Biochemist: The target is a type II toxin-antitoxin system RelE/ParE family toxin from Endozoicomonas.

Target sequence: MGSVMSANYTVRQKAQEDVASIWLYTAGQWGEEQADRYLKKIRDKFEWLADNPRAGQRRKDIDPDIYGTPVGIHLILYDVIDEQPDIIAVIHQSSDVKNWLKAR

Starting nanobody, numbered sequentially rather than by an antibody scheme: QVQLVETGGGLVQAGGSLRLSCATSGFTLRLYETGWYRQAPGKERELVASINFLDIPEYADSVKGRFTISRDNAKNTISLEMNSLKPDDTAVYYCNIKSYLNPDDNNWGQGTQVTVSS

In silico complex, binder last:
């Protein structure tokens, strides 16, 4: 087993699409520098969750295993698998989370 | 206009090293998953390594610990550092750039030959 750089968290495909969409929207409204700063804020929160996987708010109103934590104007939805956060989605904080999960 | 150009291939002795580079233009790499694939004669093209916009890499089991993928968004390059090369690593290596937001936006370079002699 050689040296491999790996994340202490995983990011589901939907969450990757969410963050790409957020970057694109932010860049269109406020420019790429602002979008890069916001992307860094999101990435830093993912890294913080890797050190604090159960620090988010339990969202048992949706699913007993799902947590939520805010970042900027968005909500990170994740569960914990093998003591690591598994990022499910990054949605706007005004979103109706129950309807979002049902539509999936 | 978009372009992907691979460089850095060649002939190397087993145990040696090579560094592949993919120069890109016309891409906003933040919107793309990027990676390296390879194809040996008579085999299907297979993933070697990918790196997402969060700089999280994934590797094929056969290359873990020996290969390192990286990308530089400011220079628009994706790199593959290959160490401890084996004859089984002999293949044409292709750069791939695939949009997160548009599945039809999937782009391949022309490839660069890597040959590892025993």
């Amino acid at each position: 087993m050689g040296s491999v750089m790996s994340a202490n968290y995983t990011v589901r495909q939907k969450a990757q699409e969410d963050v790409a969409s957020i970057w694109l929207y932010t860049a269109g409204q406020w420019g790429e520098e602002q979008a890069d700063r916001y992307l860094k804020k999101i990435r830093d929160k993912f890294e913080w969750l890797a050190d604090n996987p159960r620090a988010g708010q339990r969202r048992k109103d949706i699913d007993p295993d799902i947590y939520g934590t805010p970042v900027g104007i968005h909500l990170i939805l994740y569960d914990v698998i093998d003591e690591q956060p598994d990022i499910i989605a990054v949605i706007h904080q005004s979103s109706d989370v129950k309807n979002w999960l049902k539509a999936r | 206009q978009v372009q992907l150009v691979e460089t850095g291939g060649g002939l190397v002795q087993a145990g040696g090293s090579l560094r592949l580079s993919c120069a890109t233009s016309g891409f906003t790499l933040r919107l793309y998953e990027t990676g390296w694939y390879r194809q040996a004669p008579g085999k299907e093209r297979e993933l070697v390594a990918s790196i997402n916009f969060l700089d999280i890499p994934e590797y094929a089991d056969s290359v873990k610990g020996r290969f390192t993928i990286s990308r530089d968004n400011a220079k628009n390059t994706i790199s593959l550092e290959m160490n401890s090369l084996k004859p089984d690593d002999t293949a044409v290596y292709y750069c791939n750039i695939k949009s997160y937001l548009n599945p039809d936006d999937n782009n391949w370079g022309q490839g660069t030959q890597v040959t590892v002699s025993s």

Structural biologist: All structures and binding effects here are computed predictions, not measurements.

Biochemist: The first mutant swaps L to V at position 54 and P to V at 57, both in CDR2. L54 rests against target V11, R43 and F46; P57 has no steady contact. Would the binder hold on more firmly?

Structural biologist: No, far less firmly, by prediction. No reliable pose emerges, so neither swap can be singled out.

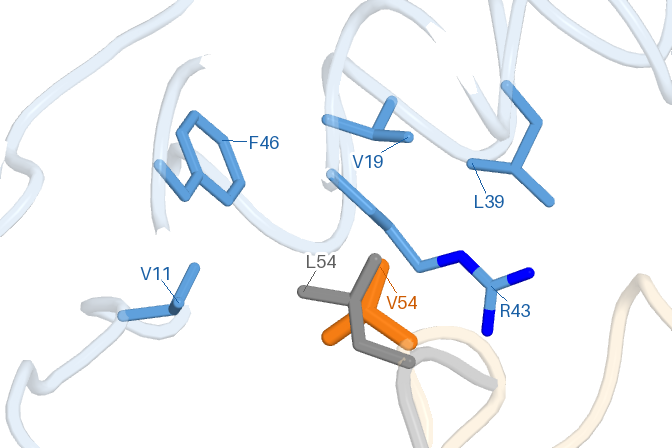
L to V at 54, with the old side chain gray, the new orange, and target residues, including V11, R43 and F46, blue. The close-ups each come from a single predicted structure, whose polar contacts are dashed; the text follows the consensus of the predictions, so the two can differ.

Biochemist: Next come N to L at 52 in CDR2 and L to N at 101 in CDR3. N52 grazes target Q16, and L101 lies against target A20 and S21. Improvement or regression?

Structural biologist: A large predicted regression, with no dependable pose. Losing a hydrophobic contact at 101 may matter, but either swap could be responsible.

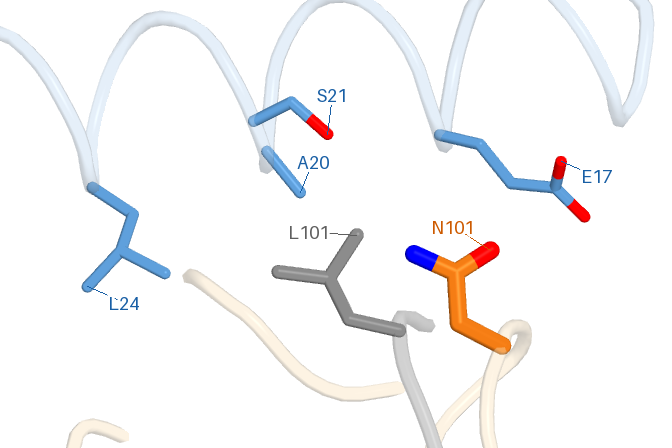
L to N at 101, laid onto the earlier pose, with target A20, S21 and L24.

Biochemist: T28 in CDR1 touches target W23. Does T to I at 28 make the binder stickier?

Structural biologist: No, it is predicted to be less sticky. Isoleucine still meets W23. Elsewhere, binder R30 and L54 gain contacts while binder Y100 loses target A20, which leaves no clear explanation.

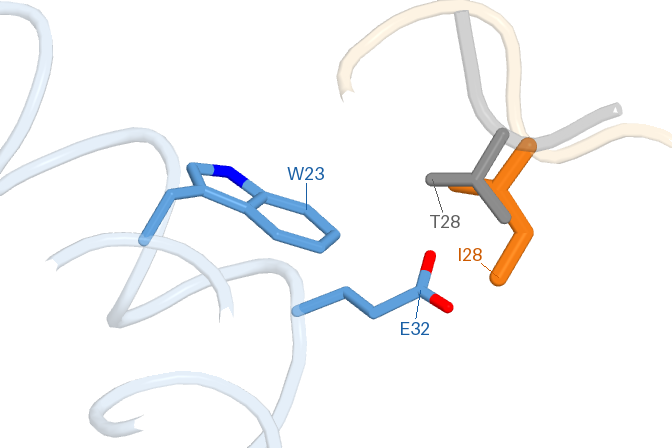
T to I at 28, with target W23 and E32.

Biochemist: Y100 in CDR3 lies against target Q16 and A20. Should I prioritize Y to R at 100?

Structural biologist: No, predicted binding falls. Arginine only brushes target E17 and A20, and several other contacts shift. The flat ring probably covers this helical surface better than a flexible, charged chain.

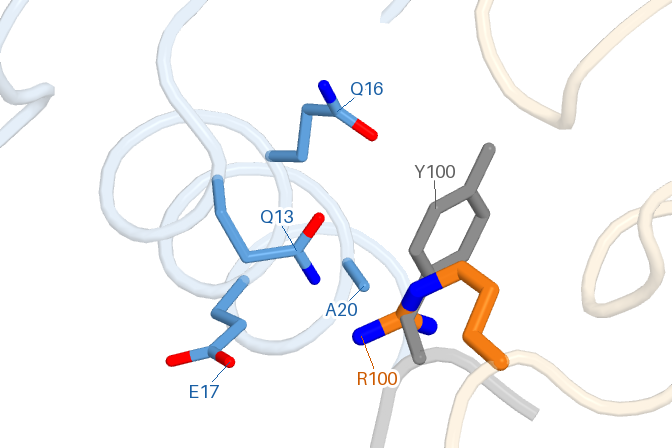
Y to R at 100, with target Q16, E17 and A20.

Biochemist: Can I order Y to D at 100, replacing that same ring on target Q16 and A20, without worrying about losing binding?

Structural biologist: No, expected binding drops sharply, and the binder's placement is uncertain. Aspartate may be too short to replace the ring, and nearby target E17 could repel it.

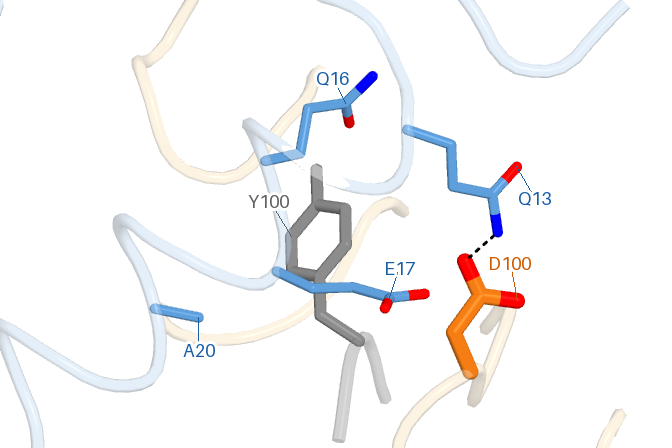
Y to D at 100, with target Q16, E17 and A20.

Biochemist: With L to T at 101, where leucine meets target A20 and S21, would the binder grip more firmly?

Structural biologist: No, the predicted grip is far weaker, with no trustworthy pose. This lone swap suggests that the shallow patch needs leucine's reach and hydrophobic surface.

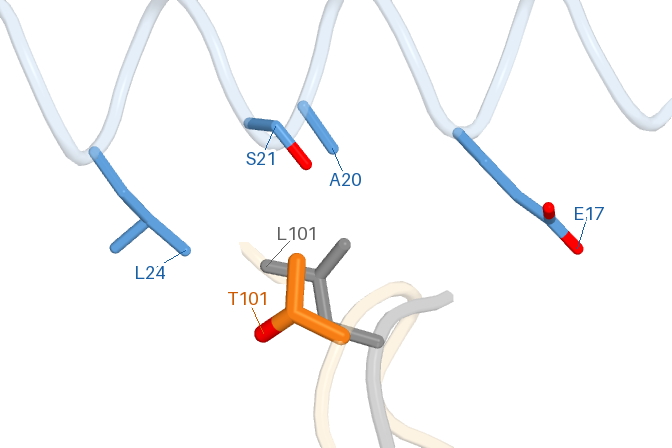
L to T at 101, with target A20, S21 and L24.

Biochemist: Binder P57 has no lasting target contact. Is P to F at 57 an improvement or a regression?

Structural biologist: A predicted regression. Phenylalanine finds no steady partner either, and among other shifts, binder L54 loses its packing against target R43 and F46. Proline may help shape the loop.

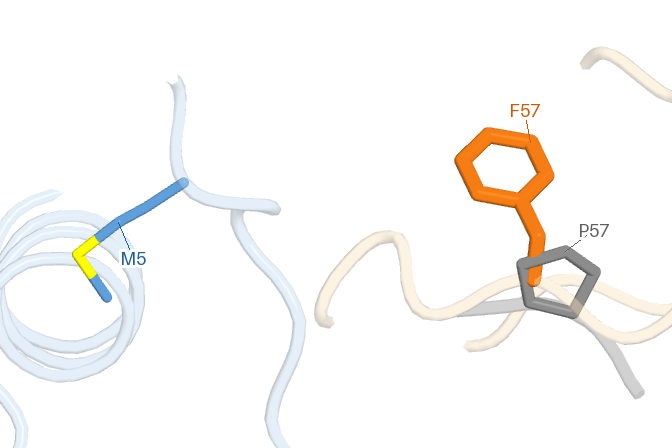
P to F at 57, with target M5.

Biochemist: Now R to E at 30 and L to Y at 54. R30, in CDR1, leans on target W23 and forms a salt bridge with target D36; L54 meets target V11, R43 and F46. Is this mutant stickier?

Structural biologist: No, less sticky in the prediction, and its pose is unresolved. Glutamate could repel D36, or tyrosine could crowd leucine's site; the pair doesn't distinguish these.

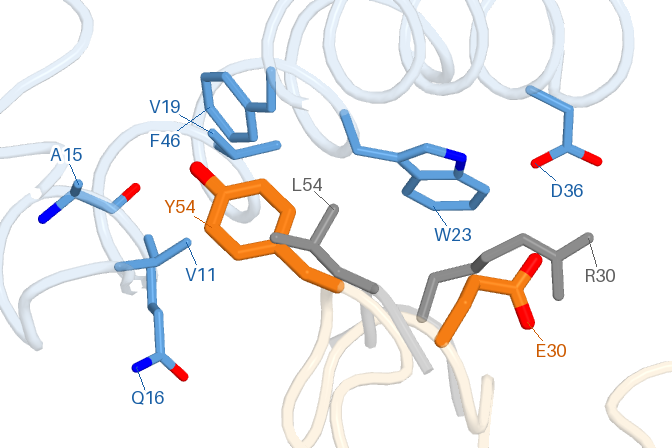
R to E at 30 and L to Y at 54, laid onto the earlier pose, with target V11, W23, D36 and F46.

Biochemist: Should I prioritize Y to E at 100, again replacing the ring against target Q16 and A20?

Structural biologist: No, computed binding falls, though less than with aspartate. There is no reliable pose. Since both charges do worse here, losing the ring is the likeliest shared cause.

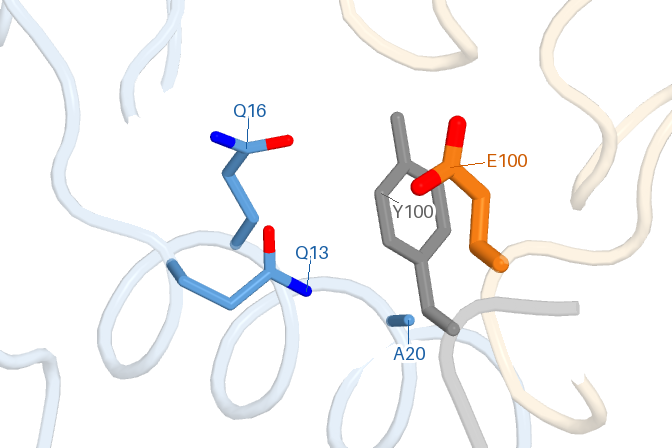
Y to E at 100, with target Q13, Q16 and A20.

Biochemist: Consider F to M at 53 and I to Y at 56, in CDR2. F53 contacts target Q16, V19 and L39; I56 contacts target A7 and Y9. Can I order this without losing binding?

Structural biologist: Yes, predicted binding improves greatly, and this mutant replaces the starting design as the running best. M53 sits against target V19, A20 and L39. Y56 hydrogen-bonds to target Y9 and E47 and rests against Y9 and R43. Binder R30 and L54 gain target L39, and L54's backbone hydrogen-bonds to target R43. Tyrosine's ring and hydroxyl plausibly suit this partly polar patch, but neither swap is tested alone.

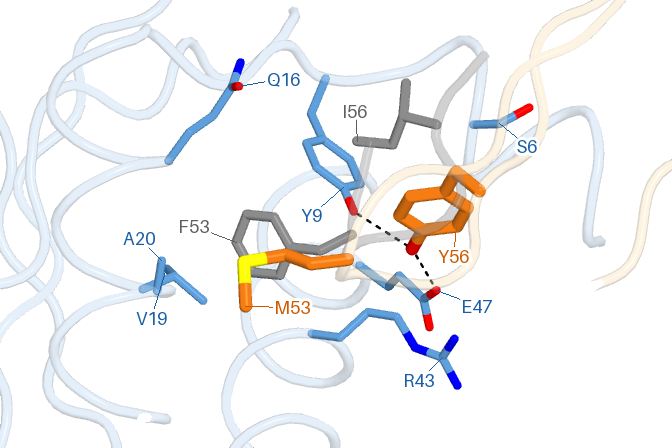
F to M at 53 and I to Y at 56, with target Y9, V19, A20, R43 and E47.

Biochemist: Keeping Y56, would M to I at 53, where methionine meets target V19, A20 and L39, give a firmer hold?

Structural biologist: Yes, a firmer predicted hold, making this the running best. Isoleucine keeps those contacts and adds target Q16. Binder Y100 gains a hydrogen bond to Q16, and binder L54 trades target L39 for V11. A stiffer, branched side chain may seat the loop more snugly.

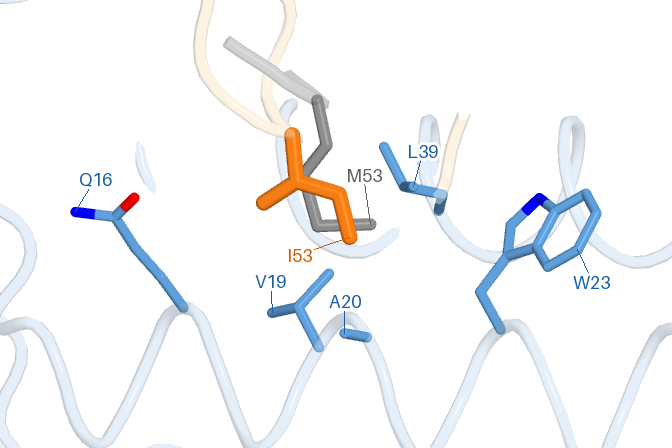
M to I at 53, with target Q16, V19, A20 and L39.

Biochemist: Next are I to L at 53 and L to P at 54. I53 touches target Q16, V19, A20 and L39; L54 touches target V11 and F46, with its backbone bonded to R43. Improvement or regression?

Structural biologist: A large predicted regression, without a credible pose. Proline could distort the backbone that meets R43, though the swap at 53 may contribute.

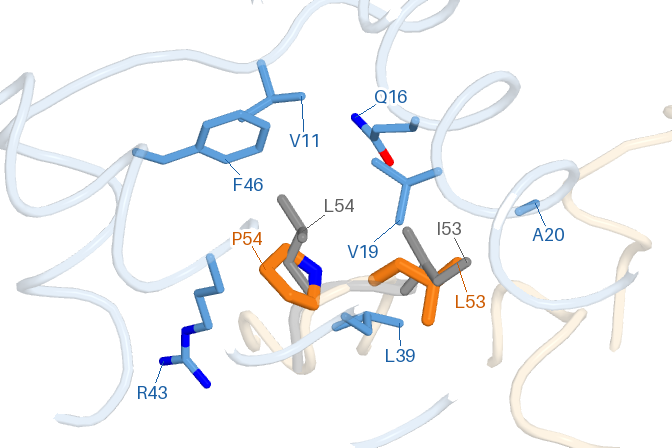
I to L at 53 and L to P at 54, laid onto the earlier pose, with target V19, L39, R43 and F46.

Biochemist: What about T to I at 28 with T to S at 34, both in CDR1? T28 touches target W23, while T34 has no steady partner. Stickier?

Structural biologist: No, about equally sticky by prediction, so neither is kept. I28 still meets W23, S34 stays off the target, and binder N52 picks up target V4. The contacts don't explain why I28 costs something earlier but seems tolerated here.

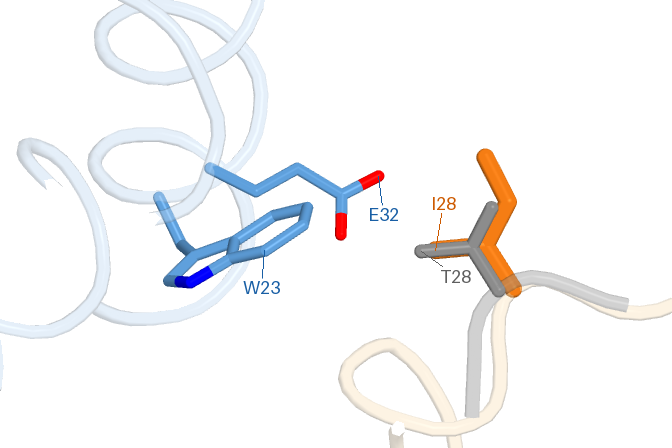
T to I at 28, with target W23 and E32.

Biochemist: Should I prioritize L to V at 54 alone? Leucine contacts target V11 and F46 and bonds to R43 through its backbone.

Structural biologist: No, modelled binding falls. Valine touches target Y9, R43 and F46 but loses V11 and the backbone bond. Binder Y56 gains target A7 while losing Y9 and its packing against R43. The shorter side chain seems to reseat the loop less favorably.

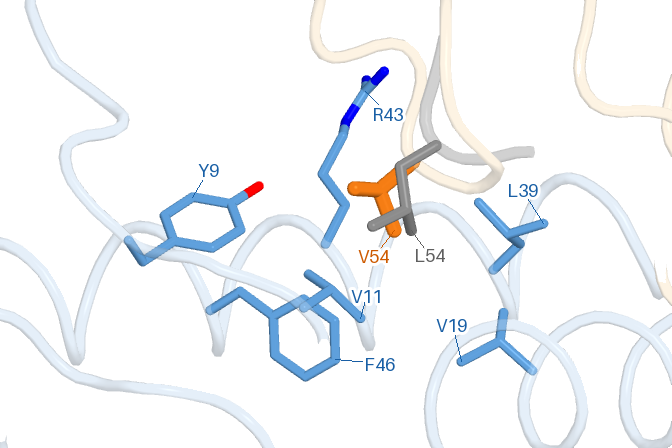
L to V at 54, with target Y9, V11, R43 and F46.

Biochemist: Can I safely order T to S at 34 alone, given that threonine makes no steady target contact?

Structural biologist: Yes, binding is expected to hold steady. Serine makes no lasting contact either, which probably explains it. The running best keeps T34.

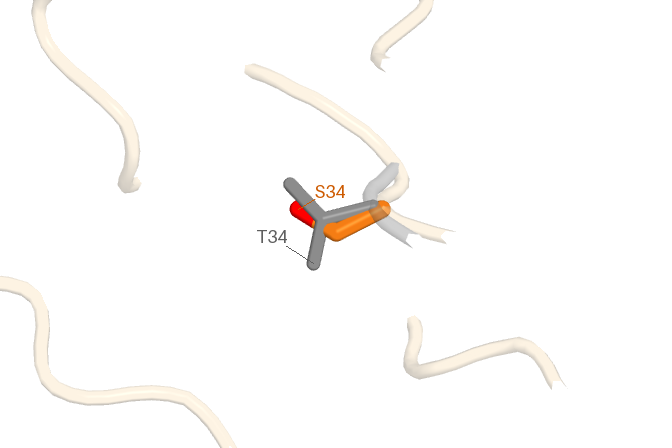
T to S at 34, with no target residue close enough to draw.

Biochemist: Take L to F at 54 and L to T at 101. L54 meets target V11, F46 and R43; L101 now covers target A20, S21 and L24. Would the binder hold more firmly?

Structural biologist: No, far less firmly in the prediction. F54 keeps the backbone bond and contacts target V19, L39, R43 and F46. T101 only skims the helix, and binder R30, L31 and Y100 each lose an interaction. That fits threonine's earlier result, but phenylalanine may share the blame.

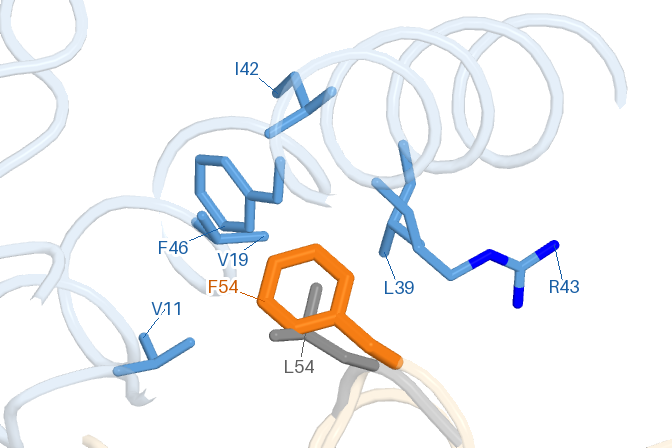
L to F at 54, with target V19, L39, R43 and F46.

Biochemist: Now R to F at 30 and L to W at 54. R30 touches target W23 and L39 and pairs with D36; L54 meets target V11, F46 and R43. Improvement or regression?

Structural biologist: A large predicted regression, with no settled pose. Phenylalanine cannot form the salt bridge, and tryptophan may be too bulky; either could account for it.

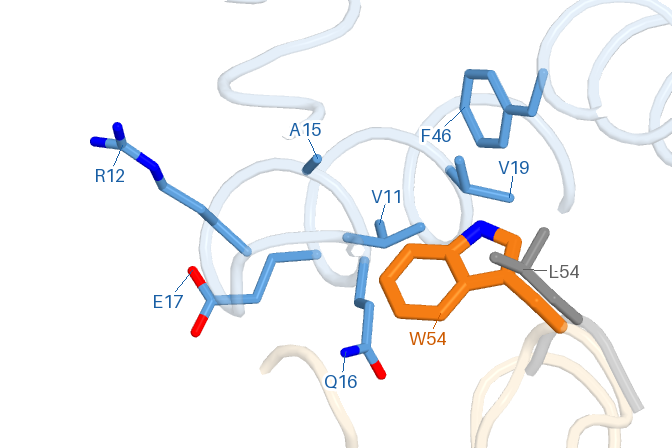
L to W at 54, laid onto the earlier pose, with target V11, V19 and F46.

Biochemist: Which design is best overall?

Structural biologist: The one with F to I at 53 and I to Y at 56. It is predicted to bind far better than the start, with a confidently modelled interface.

Its sequence: QVQLVETGGGLVQAGGSLRLSCATSGFTLRLYETGWYRQAPGKERELVASINILDYPEYADSVKGRFTISRDNAKNTISLEMNSLKPDDTAVYYCNIKSYLNPDDNNWGQGTQVTVSS

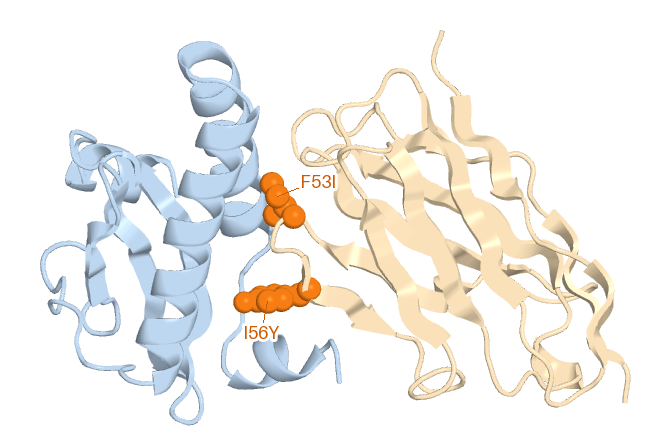
The final complex, with the target pale blue, the binder pale orange, and the changed side chains at 53 and 56 as orange spheres.

Biochemist: What does this target want from a binder?

Structural biologist: The predictions favor hydrophobic packing against its helices, bordered by polar bonds. In CDR2, that means a compact, branched I53 against target V19, A20 and L39, and L54 reaching target V11 and F46 with its backbone bonded to R43. Binder Y56 supplies a ring and, in the final model, hydrogen bonds to target Y9, R43 and E47.

In CDR1, they favor keeping a positive R30 opposite target D36, though it is never swapped alone, with T28 and the untested L31 against target W23. In CDR3, they favor aromatic Y100 at target Q16 and hydrophobic L101 across target A20, S21 and L24.

They disfavor charge at binder position 100, small polar residues at 101, valine at 54 and phenylalanine in place of P57. Proline and aromatics at 54 also look risky, although that evidence comes only from paired swaps.